# Editing a helical minibinder against a Lactobacillales cytoplasmic protein

Target, a cytoplasmic protein from Lactobacillales: MNNNDIIIRLRYALDIQNTDMIKIFHLGGIEIDEAQLHELLTKQEEGDKRDKKITTHDLEAFMNGLIISQRGEKIGPDLKPIQPTFDINKEDDINNVIMKKLKIAMSYTSDDYMSFLESAGISISKNELSAVLRRPDHRNYKPAGDRYLRNILKGMVIEYRPNDVKKTAKK

Starting minibinder, 68 residues: MEFTPEENALMRKFIRMGLGAYDIRAIFRALRAGKITPDEAAELVEERSPDKVEKFRELLREFLEENQ

Backbone model:
């Protein structure tokens, strides 16, 4: 799954307008205009590098902006906003960090994630989901494959866009 | 701040009507913070989805009456 596919799927699931997409990027520290957003939202060709349309850094910046947009800015002891961190250190961690930040932004529980996965036809144990969501230095940490993130996003679409979505065999 | 189960249920209903999850969550945050009134929330809905504003008003009024 390409970095921009995550943005495209989130925008669709949450029905985010273009002006709000630009605001989310800005809240995360990335300035883009409508032309840049339009190009970013164009589906990437199969076989191209994951980060061709958007870097992993800027993808994480978008997720940080989503957290701020949904939960507000946190004010530190110095009376200045506390920015969310950048936690992606390697490619295998991208999906794990995106899932954790999405959970924070939307105030989802682990049960919400289980429900999205079940709606998408994916059965996993609560312990397996917990392994994907824990810190990378935890002994039971498991790198998340595209299967988890893709199907959480699919479950969100099913939940939030029932009139627009015909059940498809996305396998 | 997390939404109550009752708030989540109503938001889910609005989203299934086609009002969009991002917008509805923003409206409910503003309502909860006292930054907008129910009439102002309906004005925001009318701006983007005028065909849905009457149903939005009806359901929000019922919710507020049931949860007082």
């Amino acid at each position: 799954m390409n970095n921009n596919d995550i943005i495209i799927r989130l925008r669709y699931a949450l029905d985010i307008q273009n002006t709000d997409m630009i605001k989310i990027f800005h809240l995360g520290g990335i300035e883009i205009d409508e032309a840049q957003l339009h190009e970013l939202l164009t589906k990437q060709e199969e076989g191209d590098k994951r980060d061709k349309k958007i870097t992993t850094h800027d993808l994480e910046a978008f997720m940080n902006g989503l957290i701020i947009s949904q939960r507000g800015e946190k004010i530190g002891p110095d009376l200045k906003p506390i920015q969310p961190t950048f936690d992606i250190n390697k490619e295998d961690d991208i999906n794990n960090v995106i899932m954790k930040k999405l959970k924070i932004a939307m105030s989802y529980t682990s049960d919400d994630y289980m429900s999205f996965l079940e709606s998408a036809g994916i059965s996993i144990s609560k312990n397996e989901l917990s392994a994907v969501l824990r810190r990378p230095d935890h002994r039971n940490y498991k790198p998340a494959g595209d299967r988890y993130l893709r199907n959480i996003l699919k479950g969100m679409v099913i939940e939030y866009r029932p009139n627009d979505v015909k059940k498809t065999a996305k396998k | 701040m997390e939404f109550t189960p009752e708030e989540n249920a109503l938001m889910r209903k609005f989203i299934r009507m086609g009002l969009g999850a991002y917008d509805i969550r923003a409206i409910f945050r503003a309502l909860r913070a006292g930054k907008i009134t129910p009439d102002e929330a309906a004005e925001l809905v009318e701006e983007r989805s005028p065909d849905k504003v009457e149903k939005f008003r009806e359901l929000l009024r019922e919710f507020l009456e049931e949860n007082q």

The site was mostly helical, with the binder's helix 2 at its centre. Binder A21 and Y22 made backbone-to-backbone hydrogen bonds with target L14, and the Y22 ring lay against target L14, I16, D20 and I24. Binder R25 hydrogen-bonded to target Q70 and the M106 backbone, while binder R29 rested on Q70.

From helix 1, binder R12 formed a salt bridge with target E159, and binder I15 and R16 met target Y160 and P162. From helix 3, binder R48 touched target Q17 and paired with target D20, which also had the like charge of binder D23 nearby.

All structures and binding changes here were computed, not measured. Each step edited the best design so far, the incumbent.

## Step 1: I15F, R29F and D39E

The variant with I15F, R29F and D39E ranked higher and became the incumbent. Binder F15 kept the contact with target Y160 and extended to P162, plausibly because aromatic rings sit well against proline. Binder F29 left target Q70 and only grazed M106 and S107, while E39 lay outside the interface. Binder Y22 gained contact with target Q70 and a hydrogen bond to S69, though binder R25 lost its Q70 bond. No single edit could be credited.

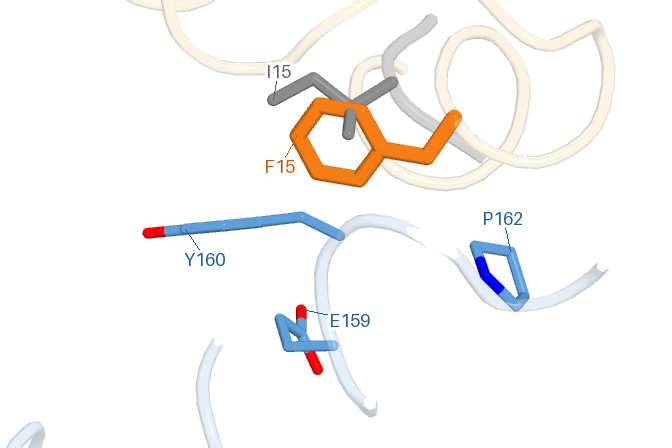
I15F beside target E159, Y160 and P162, with the old side chain gray, the new one orange and target residues blue. Each close-up shows one of several predicted models, with close polar atoms joined by dashes; the discussion ignores those that don't recur across predictions.

## Step 2: E2N and R48A

Predicted binding was much weaker with E2N and R48A. In the binder's opening loop, position 2 traded contact with target T109 for a hydrogen bond to R71. Alanine at 48 lost both target Q17 and the D20 salt bridge. Leaving that aspartate unpaired near binder D23 may have been the larger cost.

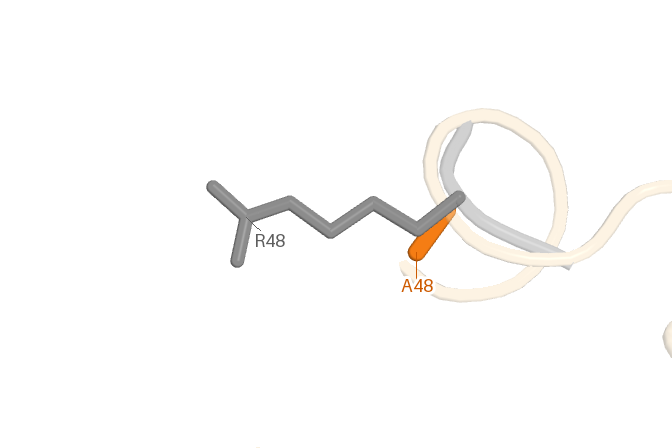
R48A, with the old binder laid onto the new pose and no target residue close enough to draw.

## Step 3: R12Y, F15L and A21K

R12Y, F15L and A21K ranked far lower, and the binder could not be placed reliably. Binder A21 had sat against target L14 and Y160, close enough for the two backbones to bond, so lysine may not have fitted. The side chains serving target E159 and P162 changed too.

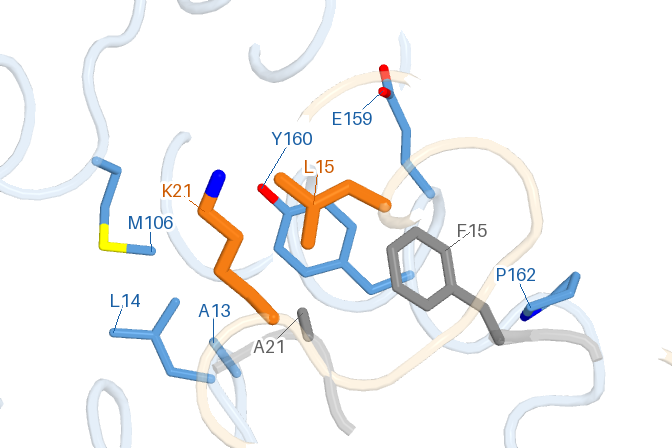
A21K and F15L near target L14, Y160 and P162.

## Step 4: R25V, R48L and L60A

Together, R25V, R48L and L60A were predicted to be strongly deleterious. No dependable pose emerged, but hydrocarbon side chains could reproduce neither binder R25's hydrogen bond to target M106 nor R48's salt bridge to target D20. Binder L60, in helix 4, had no stable target contact, so any effect there was probably on the fold.

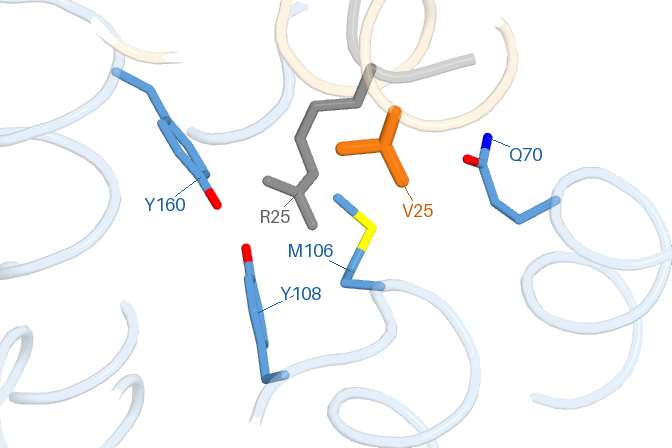
R25V among target Q70, M106, Y108 and Y160.

## Step 5: F15L and A21S

F15L with A21S was expected to reduce affinity sharply, and left the binding mode uncertain. Both original residues had touched target Y160. Removing a ring at 15 while adding a hydroxyl at 21 may have spoiled that largely nonpolar patch, although the two effects were not separated.

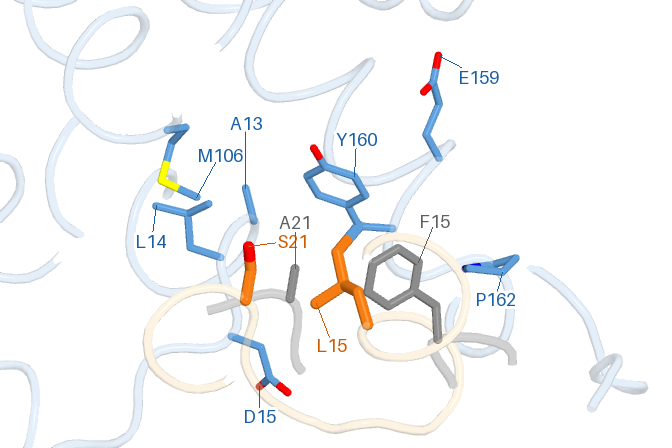
F15L and A21S with target L14, Y160 and P162.

## Step 6: Y22M and A26L

The design carrying Y22M and A26L ranked far below the incumbent and had no trustworthy pose. Methionine lacked the ring that had spanned target L14, I16, I24 and Q70, and the hydroxyl available to S69. Binder A26 had made no lasting target contact, but leucine there might have crowded helix 2's approach.

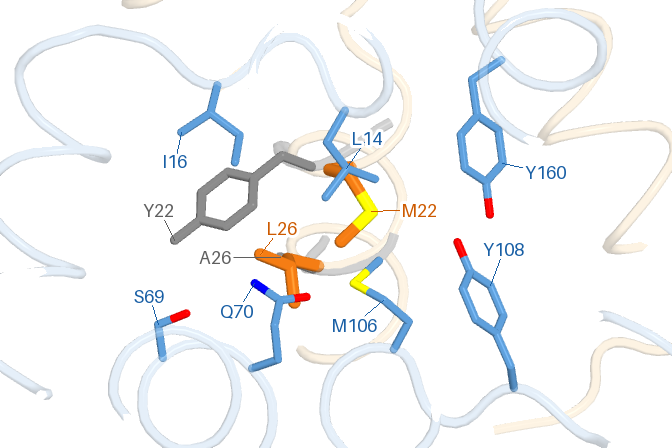
Y22M and A26L laid onto the earlier pose, near target L14, S69, Q70 and M106.

## Step 7: R12H, A21M and R25D

Combining R12H, A21M and R25D made predicted binding far weaker. With the placement unresolved, only the old contacts offered clues. Histidine probably gave up the salt bridge to target E159, methionine added bulk beside target L14, and aspartate could not donate arginine's hydrogen bond to the target M106 backbone.

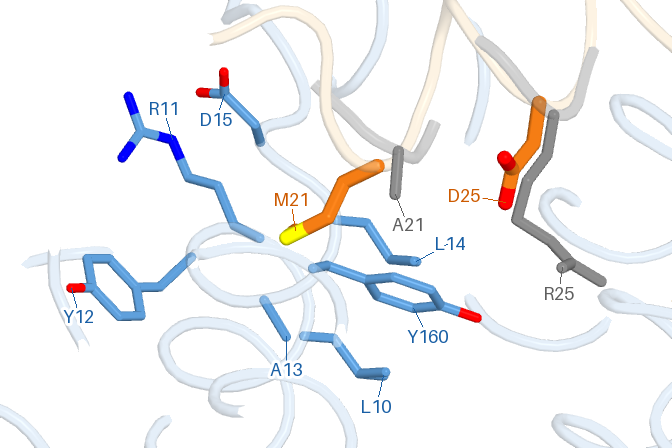
A21M and R25D laid onto the earlier pose, with target A13, L14, D15 and Y160.

## Step 8: R16I and Y22R

A large loss of affinity was predicted for R16I with Y22R, and no pose was convincing. Binder R16 had leaned on target P162 and made a backbone hydrogen bond to N163. Arginine at 22 would have brought a charge toward target L14, I16 and I24, probably a poor match for those aliphatic residues.

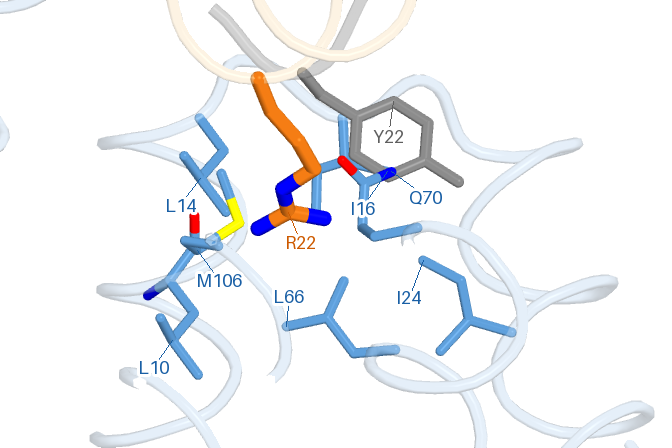
Y22R laid onto the earlier pose, among target L14, I16, I24 and L66.

## Step 9: R12W, A26M and R48P

R12W, A26M and R48P ranked much lower, without a well-defined complex. The edits removed the arginines paired with target E159 and D20 and enlarged binder position 26. Proline, lacking a backbone NH, may also have disturbed helix 3.

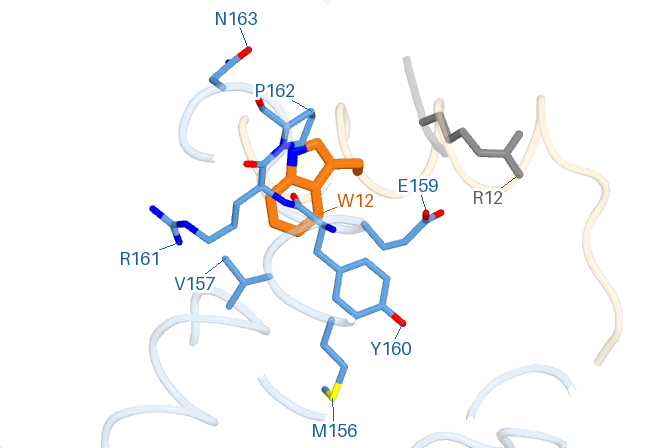
R12W laid onto the earlier pose, beside target E159, Y160 and P162.

## Step 10: N8K and F29M

N8K and F29M were predicted to be beneficial, and both were carried forward. Where binder F29 had skimmed target M106 and S107, M29 settled against Q70, perhaps helped by its flexibility. Binder R25 regained its hydrogen bond to Q70, while binder Y22 and R16 lost their packing against target Q70 and P162, respectively. Binder K8, in helix 1, had no consistent partner, so its contribution was unclear.

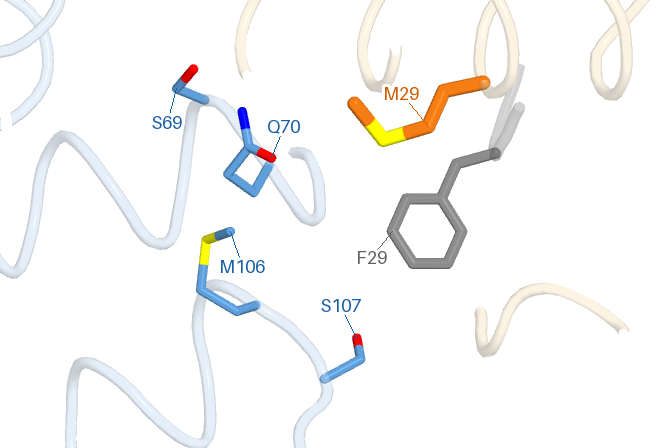
F29M next to target S69, Q70, M106 and S107.

## Step 11: R25I, M29R and R48E

Against the new incumbent, R25I, M29R and R48E ranked lower. Binder R29 hydrogen-bonded to target Q70, including its backbone, but I25 lost arginine's bonds and merely brushed target Q70 and M106. Binder E48 let go of target Q17 and D20, consistent with repulsion between acids. The new bonds apparently did not cover those losses.

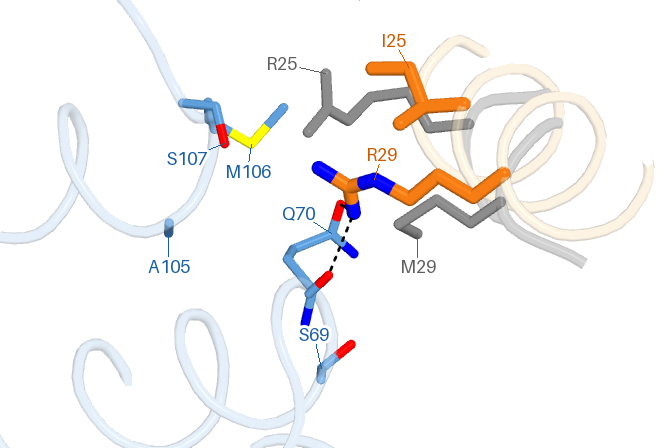
M29R and R25I facing target Q70, M106 and S107.

## Step 12: M1S, Y22N and R48H

M1S, Y22N and R48H were expected to reduce affinity greatly, and gave no reliable arrangement. Binder M1 had had only marginal contact with target Q70 and S107. The likelier costs were a small polar residue at 22 facing target L14, I16 and I24, and a shorter, mostly neutral histidine facing target D20.

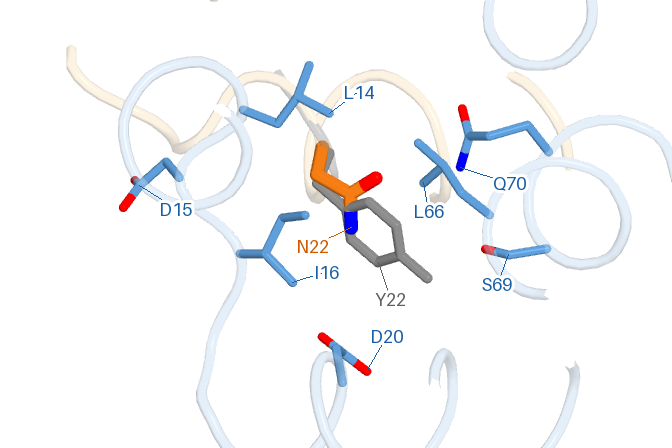
Y22N laid onto the earlier pose, near target L14, I16, D20 and S69.

## Step 13: E2D, A21N and R25Y

Predicted binding fell steeply with E2D, A21N and R25Y. Binder N21 still touched target L14 and Y160 but lost the backbone bond to L14. Binder Y25 packed against target M106 and Y108 without arginine's hydrogen bonds, and D2 lost a faint contact with target S107 and T109. Gains elsewhere, including a salt bridge from binder K8 to target D112, did not compensate. Disturbed backbone pairing was a plausible cause.

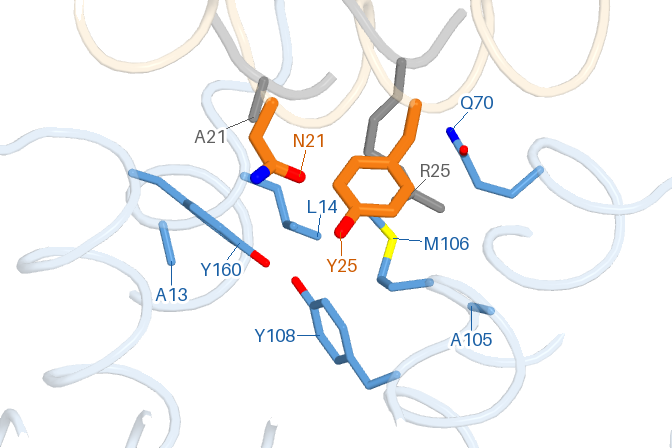
A21N and R25Y with target L14, M106, Y108 and Y160.

## Step 14: Y22L and R25L

The pair Y22L and R25L was predicted to be deleterious. Binder L22 retained target L14 and I16 and reached Q70 and M106, but lost D20 and I24. Binder L25 exchanged its hydrogen bonds for contact with target Y160. Binder A21 also lost its backbone bond to target L14, suggesting that the leucines seated helix 2 differently.

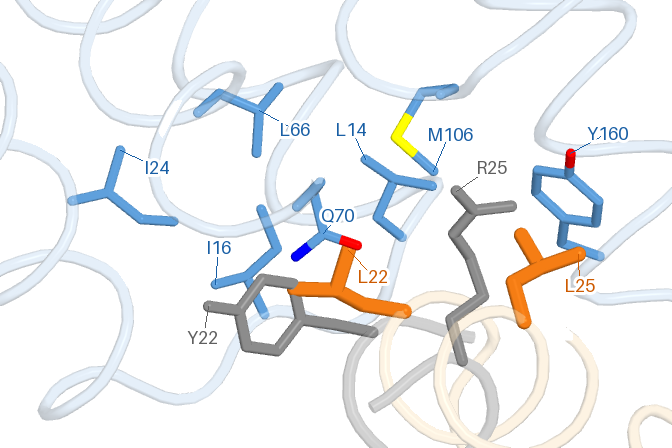
Y22L and R25L among target L14, I16, M106 and Y160.

## Step 15: F15G, G20H and R25Q

With F15G, G20H and R25Q, the design ranked far lower. Binder H20, in the loop before helix 2, gained hydrogen bonds to target D15, and Q25 preserved the bond to the target M106 backbone. However, binder G15 hardly reached target Y160, and binder A21 lost it altogether. Uncovering that ring, and putting flexible glycine in a helix, probably outweighed the new polar contacts.

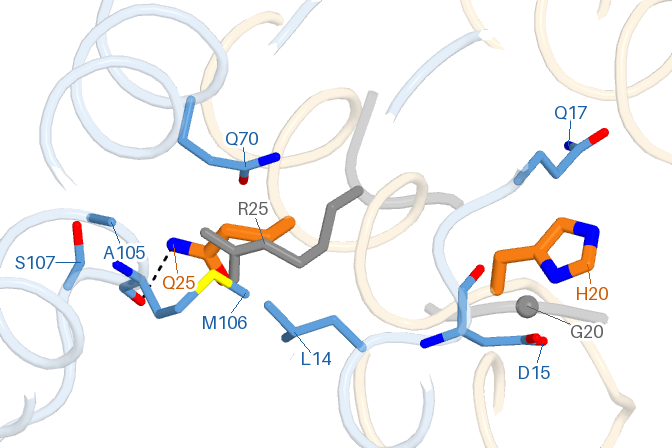
R25Q and G20H near target D15, Q17, Q70 and M106.

## Step 16: P5E, R25F and M29F

P5E, R25F and M29F were expected to enhance affinity, and this variant became the incumbent. Binder F25 replaced arginine's hydrogen bonds with packing against target M106, Y108 and Y160, a methionine and aromatic cluster suited to a phenyl ring. Binder F29 covered target Q70, R71, M106 and S107. It had scarcely engaged in step 1, so its fit may have depended on position 25.

Binder E5 stayed off the interface. Binder K8 paired with target D112, R12 lost its bridge to target E159, and Y22 added target L66, S69 and Q70. The gain belonged to the edits as a set.

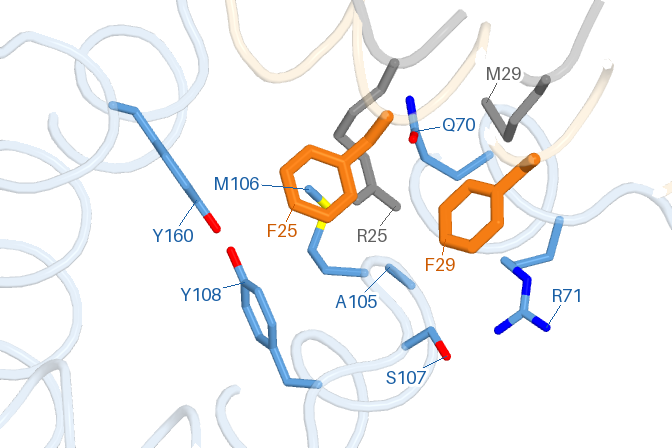
R25F and M29F against target Q70, R71, M106, Y108 and Y160.

## Step 17: F15M, G20K and Y22W

F15M, G20K and Y22W gave weaker predicted binding. Binder M15 touched target Y160 and P162, and K20 formed a salt bridge with target D15. Binder W22 kept tyrosine's packing but not its hydrogen bond to target S69. Meanwhile, binder A21 lost its backbone bond to target L14, F25 left target Y108, and R48 approached the like charge of target K23. The added bulk may have shifted the binder.

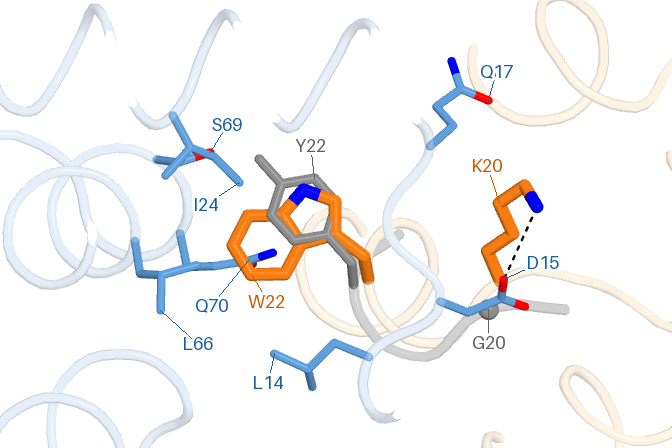
Y22W and G20K beside target L14, D15, L66 and S69.

## Step 18: F15Y and Y22V

F15Y with Y22V ranked much lower. Binder Y15 held target Y160 and added P162, offering no obvious reason for the drop. Binder V22 kept its backbone bonds and its contact with target L14 and I16, but lost packing against D20, I24, L66 and Q70, along with the S69 bond. Valine was probably too short for this pocket.

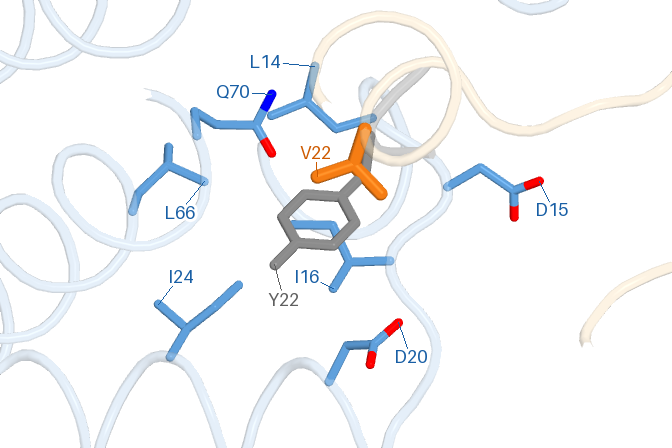
Y22V among target L14, I16, D20, I24, L66 and Q70.

## The resulting design: P5E, N8K, I15F, R25F, R29F and D39E

The step 16 design was best overall. It ranked far higher than the start, and its interface was predicted with confidence.

Final sequence: MEFTEEEKALMRKFFRMGLGAYDIFAIFFALRAGKITPEEAAELVEERSPDKVEKFRELLREFLEENQ

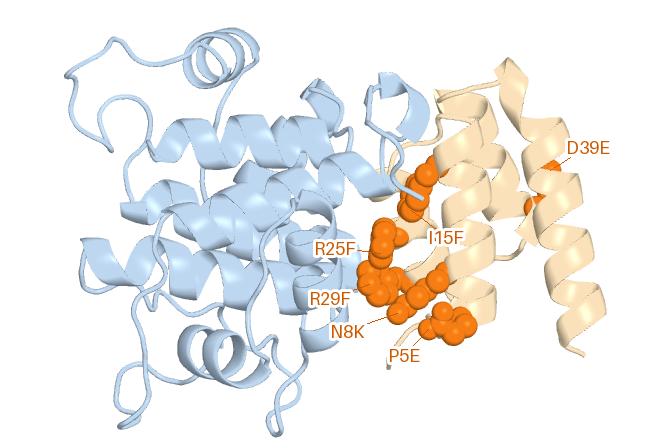
The whole final complex, with the target pale blue, the binder pale orange and side chains that differ from the start as orange spheres.

## What this target wanted from a binder

The predictions favored a helix 2 anchored on the target L14 backbone, with a small alanine at binder position 21 and tyrosine at 22. Tyrosine combined broad packing, from target L14 to L66, with a hydrogen bond to S69. Every variant that replaced either residue ranked lower, although always alongside other edits.

Around that anchor, the favored combination had phenylalanines at binder positions 15, 25 and 29, covering target Y160, Y108, M106 and Q70. At the edges, it kept binder R48 for target D20 and placed binder K8 against target D112.

The changes to avoid, by these predictions, were larger or polar residues at 21, substitutes for tyrosine at 22, leucine or glycine at 15, aliphatic residues at 25, and loss of arginine at 48. New polar contacts from binder position 20 did not rescue variants whose central contacts had slipped.